A lysine stands on one of the target's helices, with an aspartate one turn before it and an isoleucine one turn after, placing charged and oily surface side by side. The target is Ankyrin repeat and kinase domain-containing 1-like from Brachionus, possibly a single domain of it, and the binder is a nanobody. Every structure and every conclusion about binding here is computed, not measured.

Target sequence: MDNLKKNIIRHNRSRGDIRISSSSSYLLLNQDKKNESYKNEIQQFIKDIEDSSKYDCEAWSKYQSTELGDDLKLKIREYVLSHNGFSLLHLAAKNCRKNFCQFLIKDAKIDKDVTCKIKSTPLHTLIKTNVFIKKDYLNHDDQILKKKICEFKETFDIFIKNNADVNYQDENGNSCLHYAVAKANFVAVSLLINVSGISLNISKIY

Starting nanobody: DVQLQASGGGSVQAGGSLRLSCVASQNVSRFFLLGWYRQVPGSQRERVALITFTSITYAGSVEGRFTISRDNAKNSIYLQMNNLKPEDSAVYYCRAFLFTDYWGQGTQVTVSS

Co-folded model of the target and the binder:
Amino acid sequence: MDNLKKNIIRHNRSRGDIRISSSSSYLLLNQDKKNESYKNEIQQFIKDIEDSSKYDCEAWSKYQSTELGDDLKLKIREYVLSHNGFSLLHLAAKNCRKNFCQFLIKDAKIDKDVTCKIKSTPLHTLIKTNVFIKKDYLNHDDQILKKKICEFKETFDIFIKNNADVNYQDENGNSCLHYAVAKANFVAVSLLINVSGISLNISKIY
Amino acid sequence: DVQLQASGGGSVQAGGSLRLSCVASQNVSRFFLLGWYRQVPGSQRERVALITFTSITYAGSVEGRFTISRDNAKNSIYLQMNNLKPEDSAVYYCRAFLFTDYWGQGTQVTVSS
Repeated sequence: MDNLKKNIIRHNRSRGDIRISSSSSYLLLNQDKKNESYKNEIQQFIKDIEDSSKYDCEAWSKYQSTELGDDLKLKIREYVLSHNGFSLLHLAAKNCRKNFCQFLIKDAKIDKDVTCKIKSTPLHTLIKTNVFIKKDYLNHDDQILKKKICEFKETFDIFIKNNADVNYQDENGNSCLHYAVAKANFVAVSLLINVSGISLNISKIY
Repeated sequence: DVQLQASGGGSVQAGGSLRLSCVASQNVSRFFLLGWYRQVPGSQRERVALITFTSITYAGSVEGRFTISRDNAKNSIYLQMNNLKPEDSAVYYCRAFLFTDYWGQGTQVTVSS
């Protein structure tokens, strides 16, 4: 009993101290319940983004018929991983989640070029994380390789259709094309060189 | 968009050789996957040989007997088939993948005992 009330009061003090009256305590408890509920929903959203056992259409299926409330969308928009500064859009791009990326940009209103702690955009994370090299396919399963390449392209296309800045430079001065070339990411290079306005200056910034 | 034309099939005695060719309407160096598949009536199409980026793989039943290669200058891929067996009889299809699958029309290989 007292620990819960102390935690509520302590948490609210760190957010711009408000002296709690009896009428204000119901409002603070209601907001704390909403925050806990949104914590579970955001954690489930992250788990669905990261579930490598499911393709994007399967992971997204539970959200297709569900209208998320504006409060939850705002919490989704504001969410940032503390250790690297990733938005949920970075995380969705990293995992080739085209439907999640579309929702996060269009409905949750996350900036398609939002930056993390190292100034990487979600498009940077898509390309840096999804490198297609021969060791990934030693089991000779070309259908898995094809599906991964298709999901990568579909996710890439979401960012292009939403006018993401393909020339954006992170804190090292590197664009997505710099990383695609440096990592010999043939699939990413094939997509990037066909984007209107792509800068082909692949020299590293010193 | 991409068209593939397969050729080089025919009839041969067991132990013989054939070379299949597939000409692409675009540079074969663009494709992420290039390969040969085969199908007998009533069965699913099965992989014979595949080039994935720089790696080459074969079905176990043809390893050591078949060789896939490509010639970027001629926009072609080939399947050299040596020591043919009657169970190699099938329609052979070439495949190219660049975000979408493209298939050749097939070429018949018949190996008689």

Numbering runs sequentially along each chain, not by an antibody scheme. The nanobody ends at 113, and all higher numbers belong to the target, including that lysine, Lys146. Each mutant is made from, and compared with, the baseline: the best design so far.

## Mutant 1

In CDR3, Phe97 lies against Lys146, Ile149 and Cys150; Phe99 meets Ile149, Lys153, Val187 and Leu191; and Asp101 forms a salt bridge with Lys146. What does p.Phe97Trp/p.Phe99His/p.Asp101Ser do?

Result: Computed binding goes down, and the nanobody cannot be placed reliably. Added bulk, a more polar ring or the lost charge could each be responsible.

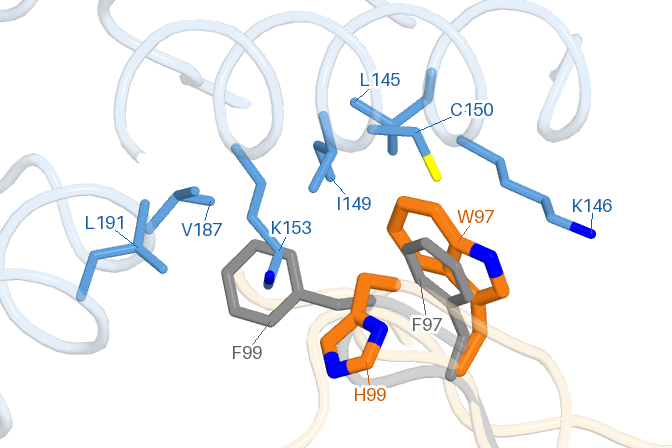
Replacements p.Phe97Trp/p.Phe99His overlaid on the baseline pose near Lys146, Ile149 and Val187, with old side chains gray, new ones orange and target residues blue. Throughout, dashed lines are the polar contacts of just the one model drawn; the text counts only contacts that most of the models share.

## Mutant 2

Phe32 in CDR1 touches Ile149, Phe186, Val187 and Ser190, Leu50 in CDR2 touches Asp142, and Phe99 covers Val187 and Leu191. How does p.Phe32Tyr/p.Leu50Glu/p.Phe99Arg fare?

Result: It is predicted to bind worse, with an uncertain pose. Glu50 may repel Asp142, and Arg99 would bring positive charge to an oily patch beside Lys153.

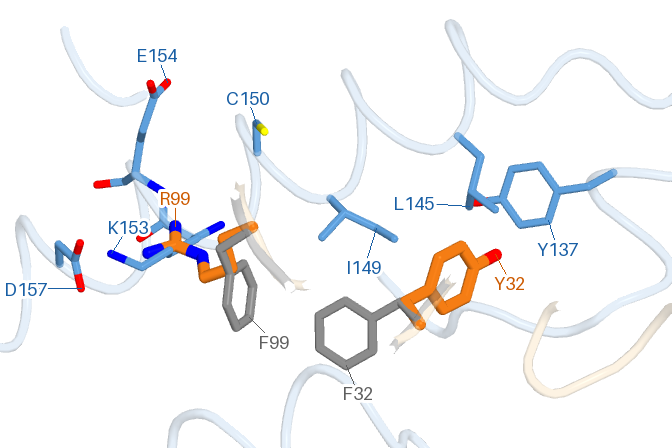
Replacements p.Phe32Tyr/p.Phe99Arg overlaid on the baseline pose near Tyr137, Ile149 and Lys153.

## Mutant 3

Asp101 pairs with Lys146. What follows from p.Asp101Glu, which lengthens the acid by one carbon?

Result: The modelled interface deteriorates, and no dependable pose emerges. The charge is unchanged, so side-chain geometry may matter in this background.

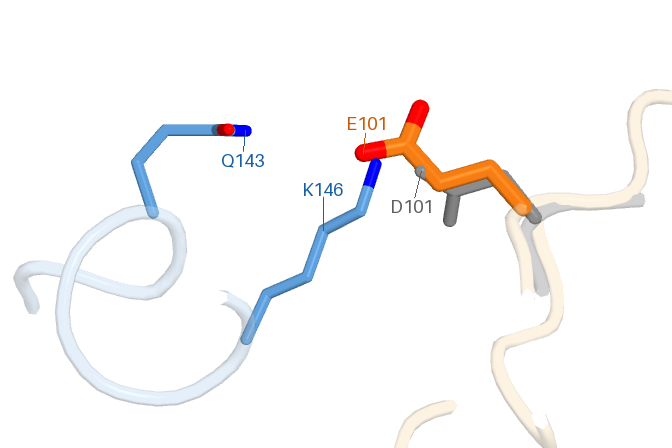
Replacement p.Asp101Glu overlaid on the baseline pose near Gln143 and Lys146.

## Mutant 4

The Phe97 ring spans Lys146, Ile149 and Cys150. What is the effect of p.Phe97Leu?

Result: Computed binding goes down, leaving the placement in doubt. Leucine is still hydrophobic, which suggests that this stretch of helix needs the broad, flat ring.

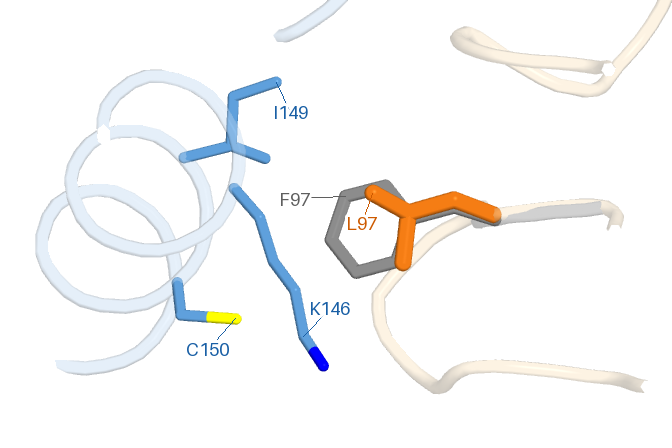
Replacement p.Phe97Leu overlaid on the baseline pose near Lys146, Ile149 and Cys150.

## Mutant 5

Ser29 in CDR1 grazes Phe186, Phe53 in CDR2 nestles among Phe132, Tyr137, Phe186 and Val187, and Asp101 pairs with Lys146. What happens with p.Ser29Arg/p.Phe53Ala/p.Asp101Tyr?

Result: The mutant is predicted to bind worse and has no trustworthy pose. Emptying an aromatic cluster and removing a salt bridge are both plausible causes.

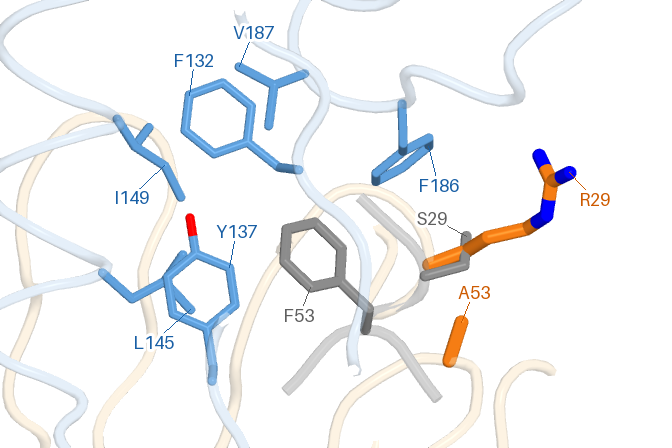
Replacements p.Ser29Arg/p.Phe53Ala overlaid on the baseline pose near Phe132, Tyr137 and Phe186.

## Mutant 6

Phe99 rests on Ile149, Lys153, Val187 and Leu191, while Asp101 offsets the charge of Lys146. How does p.Phe99Gln/p.Asp101Tyr compare?

Result: The modelled interface deteriorates, with the binding position unresolved. Glutamine probably suits the oily surface poorly, and tyrosine cannot supply the salt bridge.

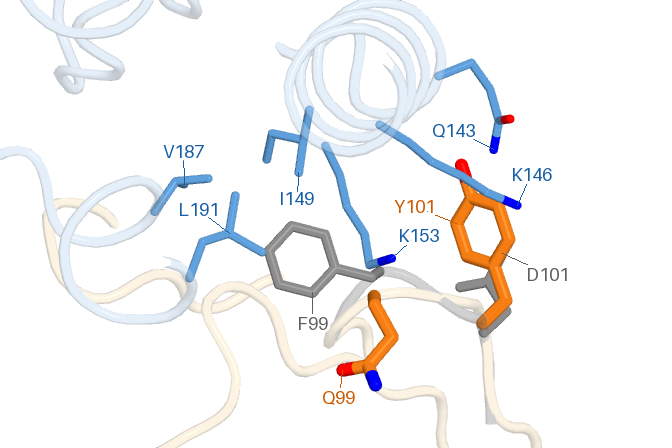
Replacements p.Phe99Gln/p.Asp101Tyr overlaid on the baseline pose near Lys146, Ile149 and Val187.

## Mutant 7

Thr52 in CDR2 leans against Leu145. What comes of trimming it with p.Thr52Ala?

Result: Computed binding goes up sharply, and this mutant becomes the baseline. Ala52 touches Tyr137 instead. Shedding a branched, polar side chain may let the loop settle more comfortably beside Phe53's partners, though the contacts hardly explain so large a gain.

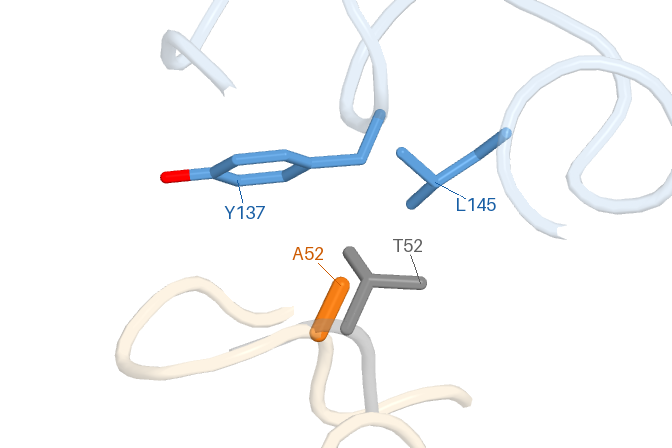
Replacement p.Thr52Ala with Tyr137 and Leu145.

## Mutant 8

In the Ala52 baseline, Asp101 still bridges to Lys146. What does p.Asp101Gln do?

Result: It is predicted to bind far worse, and its pose is unreliable. An amide can form hydrogen bonds but carries no charge, so the lost ion pair is the likely cause.

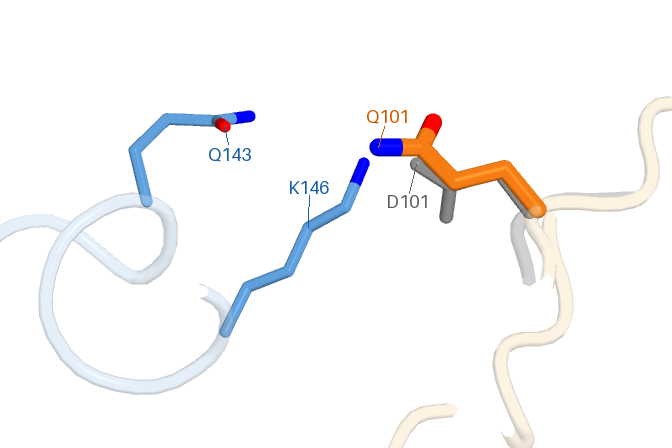
Replacement p.Asp101Gln overlaid on the baseline pose near Gln143 and Lys146.

## Mutant 9

Starting from the same Asp101–Lys146 pair, what is the effect of p.Asp101Pro?

Result: The modelled interface deteriorates. The nanobody adopts a different pose, with Pro101 against Asp142 and Lys146. Proline removes the charge and constrains the backbone, and either could prompt the shift.

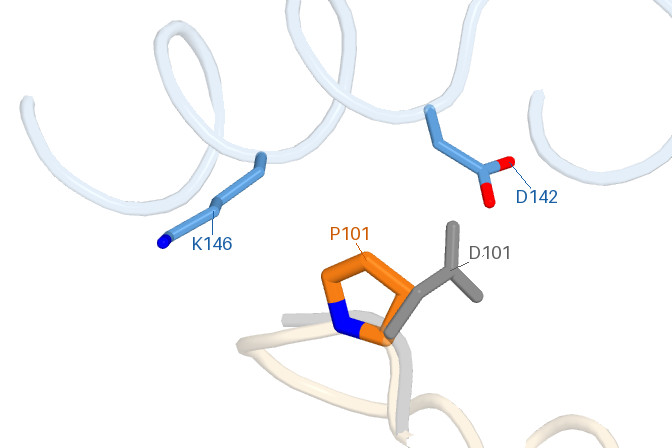
Replacement p.Asp101Pro with Asp142 and Lys146, the old binder overlaid on the new pose.

## Mutant 10

Ser55 in CDR2 touches Tyr137, and Asp101 pairs with Lys146. How does p.Ser55Arg/p.Asp101Glu fare?

Result: The mutant is predicted to bind better, and both replacements enter the baseline. Arg55 lies along Leu138, Glu101 keeps the salt bridge, and Phe53 gains contact with Ile133. Arginine's long stem may add useful nonpolar cover. Glu101 alone was unfavorable in mutant 3, so its effect may depend on background, or Arg55 may outweigh it.

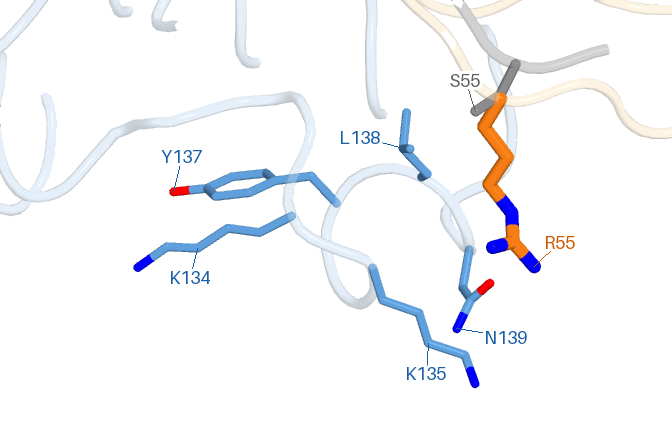
Replacement p.Ser55Arg with Lys135, Tyr137 and Leu138.

## Mutant 11

Leu33 in CDR1 only brushes Asp142, Leu145 and Lys146, and Thr57 in CDR2 has no lasting contact. Arg95 in CDR3 forms a salt bridge with Asp142 but sits near the like-charged Lys146. What happens with p.Leu33Ile/p.Thr57Lys/p.Arg95Asn?

Result: The modelled interface improves greatly, and all three replacements are carried forward. Ile33 fits against Leu145 and Lys146, and Lys57 hydrogen-bonds to the backbone of Leu138 and His140. Asn95 and framework residue Tyr37 both gain hydrogen bonds to Lys146. Relieving repulsion around that lysine may outweigh the lost salt bridge, but no replacement is isolated here.

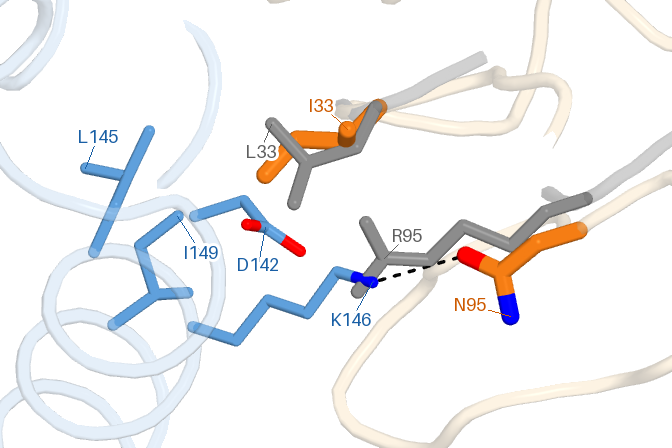
Replacements p.Leu33Ile/p.Arg95Asn with Asp142, Leu145 and Lys146.

## Mutant 12

Phe53 now reaches Phe132, Ile133, Leu138, Ile149, Phe186 and Val187. What follows from p.Phe53Val?

Result: Computed binding goes down steeply. Val53 retains only Ile133 and Phe186, so it appears too small to fill this hydrophobic pocket.

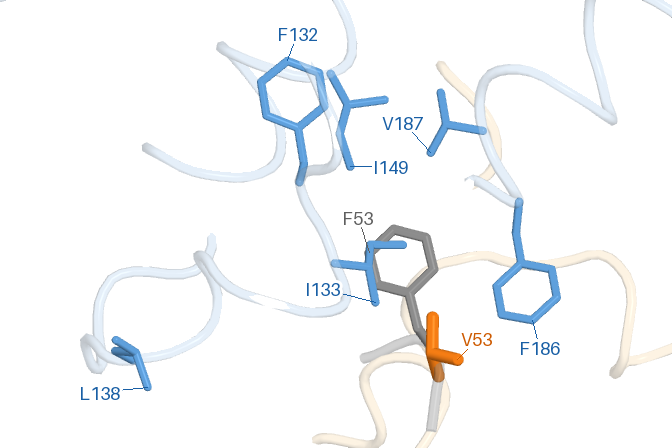
Replacement p.Phe53Val with Phe132, Ile133, Leu138 and Phe186.

## Mutant 13

Phe32 contacts Ile149, Val187 and Ser190, while Phe97 covers Lys146, Ile149 and Cys150. How does p.Phe32Tyr/p.Phe97Gln compare?

Result: It is predicted to bind much worse, without a credible pose. Both replacements bring polar groups toward Ile149, where burying them is probably costly.

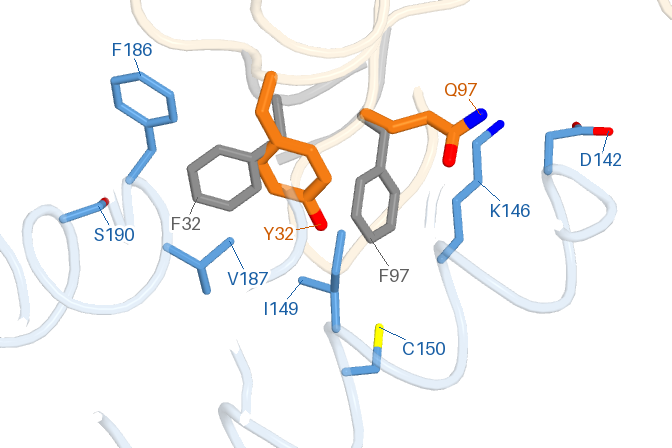
Replacements p.Phe32Tyr/p.Phe97Gln overlaid on the baseline pose near Lys146, Ile149 and Val187.

## Mutant 14

Phe32 and Phe97 flank Ile149, and Arg55 rests on Leu138. What does p.Phe32His/p.Arg55Gln/p.Phe97Ile do?

Result: The modelled interface deteriorates severely, and the placement becomes uncertain. Losing the ring at 97 echoes mutant 4, although the more polar His32 and shorter Gln55 may contribute.

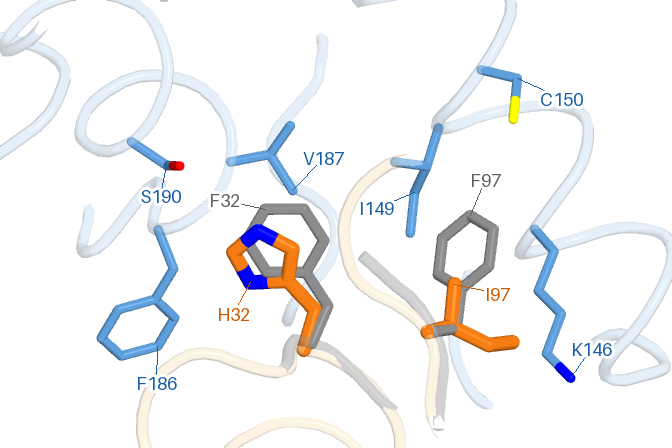
Replacements p.Phe32His/p.Phe97Ile overlaid on the baseline pose near Ile149, Cys150 and Val187.

## Mutant 15

Phe32 and Phe99 share Ile149 and Val187, and Arg55 touches Leu138. What comes of p.Phe32Thr/p.Arg55Tyr/p.Phe99Trp?

Result: Computed binding goes down by a wide margin. Thr32 hydrogen-bonds to Tyr137 and touches Phe186, Tyr55 meets Lys135 and Leu138, and Trp99 adds Ser190 to the old ring's partners. Ile33 and Ala52 reach Tyr137, and Phe53 reaches Lys134. However, Ile33 leaves Leu145 and Phe53 leaves Phe132 and Ile133, suggesting that the new contacts cannot make up for a disturbed hydrophobic core.

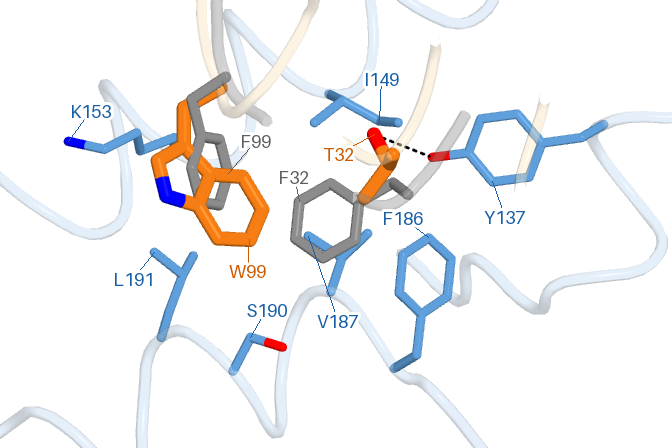
Replacements p.Phe32Thr/p.Phe99Trp with Tyr137, Ile149, Phe186 and Val187.

## Mutant 16

Lys57 hydrogen-bonds to the backbone of Leu138 and His140. What is the effect of p.Lys57Leu?

Result: Computed binding is essentially unchanged, and the baseline keeps Lys57. Leu57 just skims Leu138, while Glu101 gains a hydrogen bond to Gln143. The lysine's bonds seem either dispensable or offset by this new one.

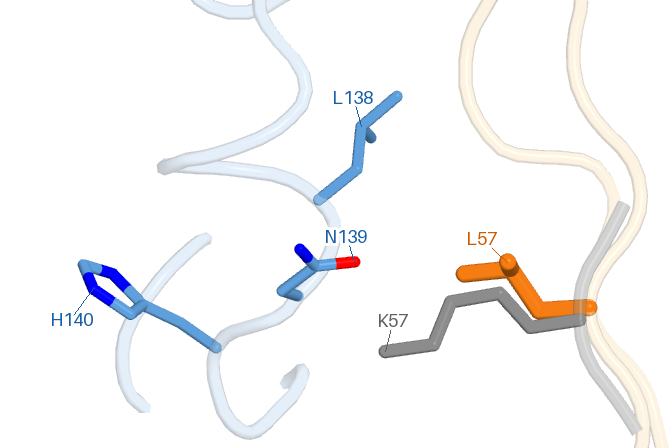
Replacement p.Lys57Leu with Leu138, Asn139 and His140.

## What the target wants

The best design overall is mutant 11, carrying p.Leu33Ile/p.Thr52Ala/p.Ser55Arg/p.Thr57Lys/p.Arg95Asn/p.Asp101Glu. It is predicted to bind far better than the starting nanobody, with a confidently modelled interface.

Final nanobody: DVQLQASGGGSVQAGGSLRLSCVASQNVSRFFILGWYRQVPGSQRERVALIAFTRIKYAGSVEGRFTISRDNAKNSIYLQMNNLKPEDSAVYYCNAFLFTEYWGQGTQVTVSS

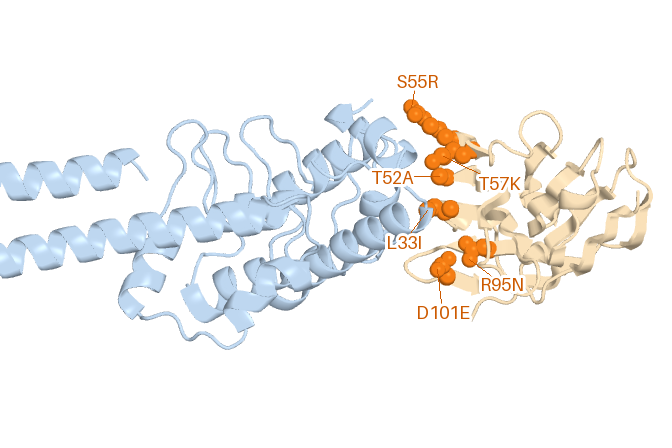
The whole final complex, with the target pale blue, the binder pale orange and side chains that differ from the start as orange spheres.

The predictions favor phenylalanines at binder positions 32, 53, 97 and 99, surrounding the target's Ile149 and covering the oily surface toward Phe132, Val187 and Leu191. The evidence is firmest for 53 and 97, where single replacements lower computed binding; 32 and 99 are changed only in combinations.

Around the target's Lys146, they favor an acid at 101 and neutral hydrogen-bonding partners, Asn95 and Tyr37, with Ile33 alongside. In CDR2, small Ala52 is preferred to threonine. Arg55 against Leu138 has only joint support, and 57 accepts lysine or leucine.

The predictions argue against shrinking the phenylalanines or making them polar, against removing the charge at 101 and, more tentatively, against placing positive charge beside Lys146.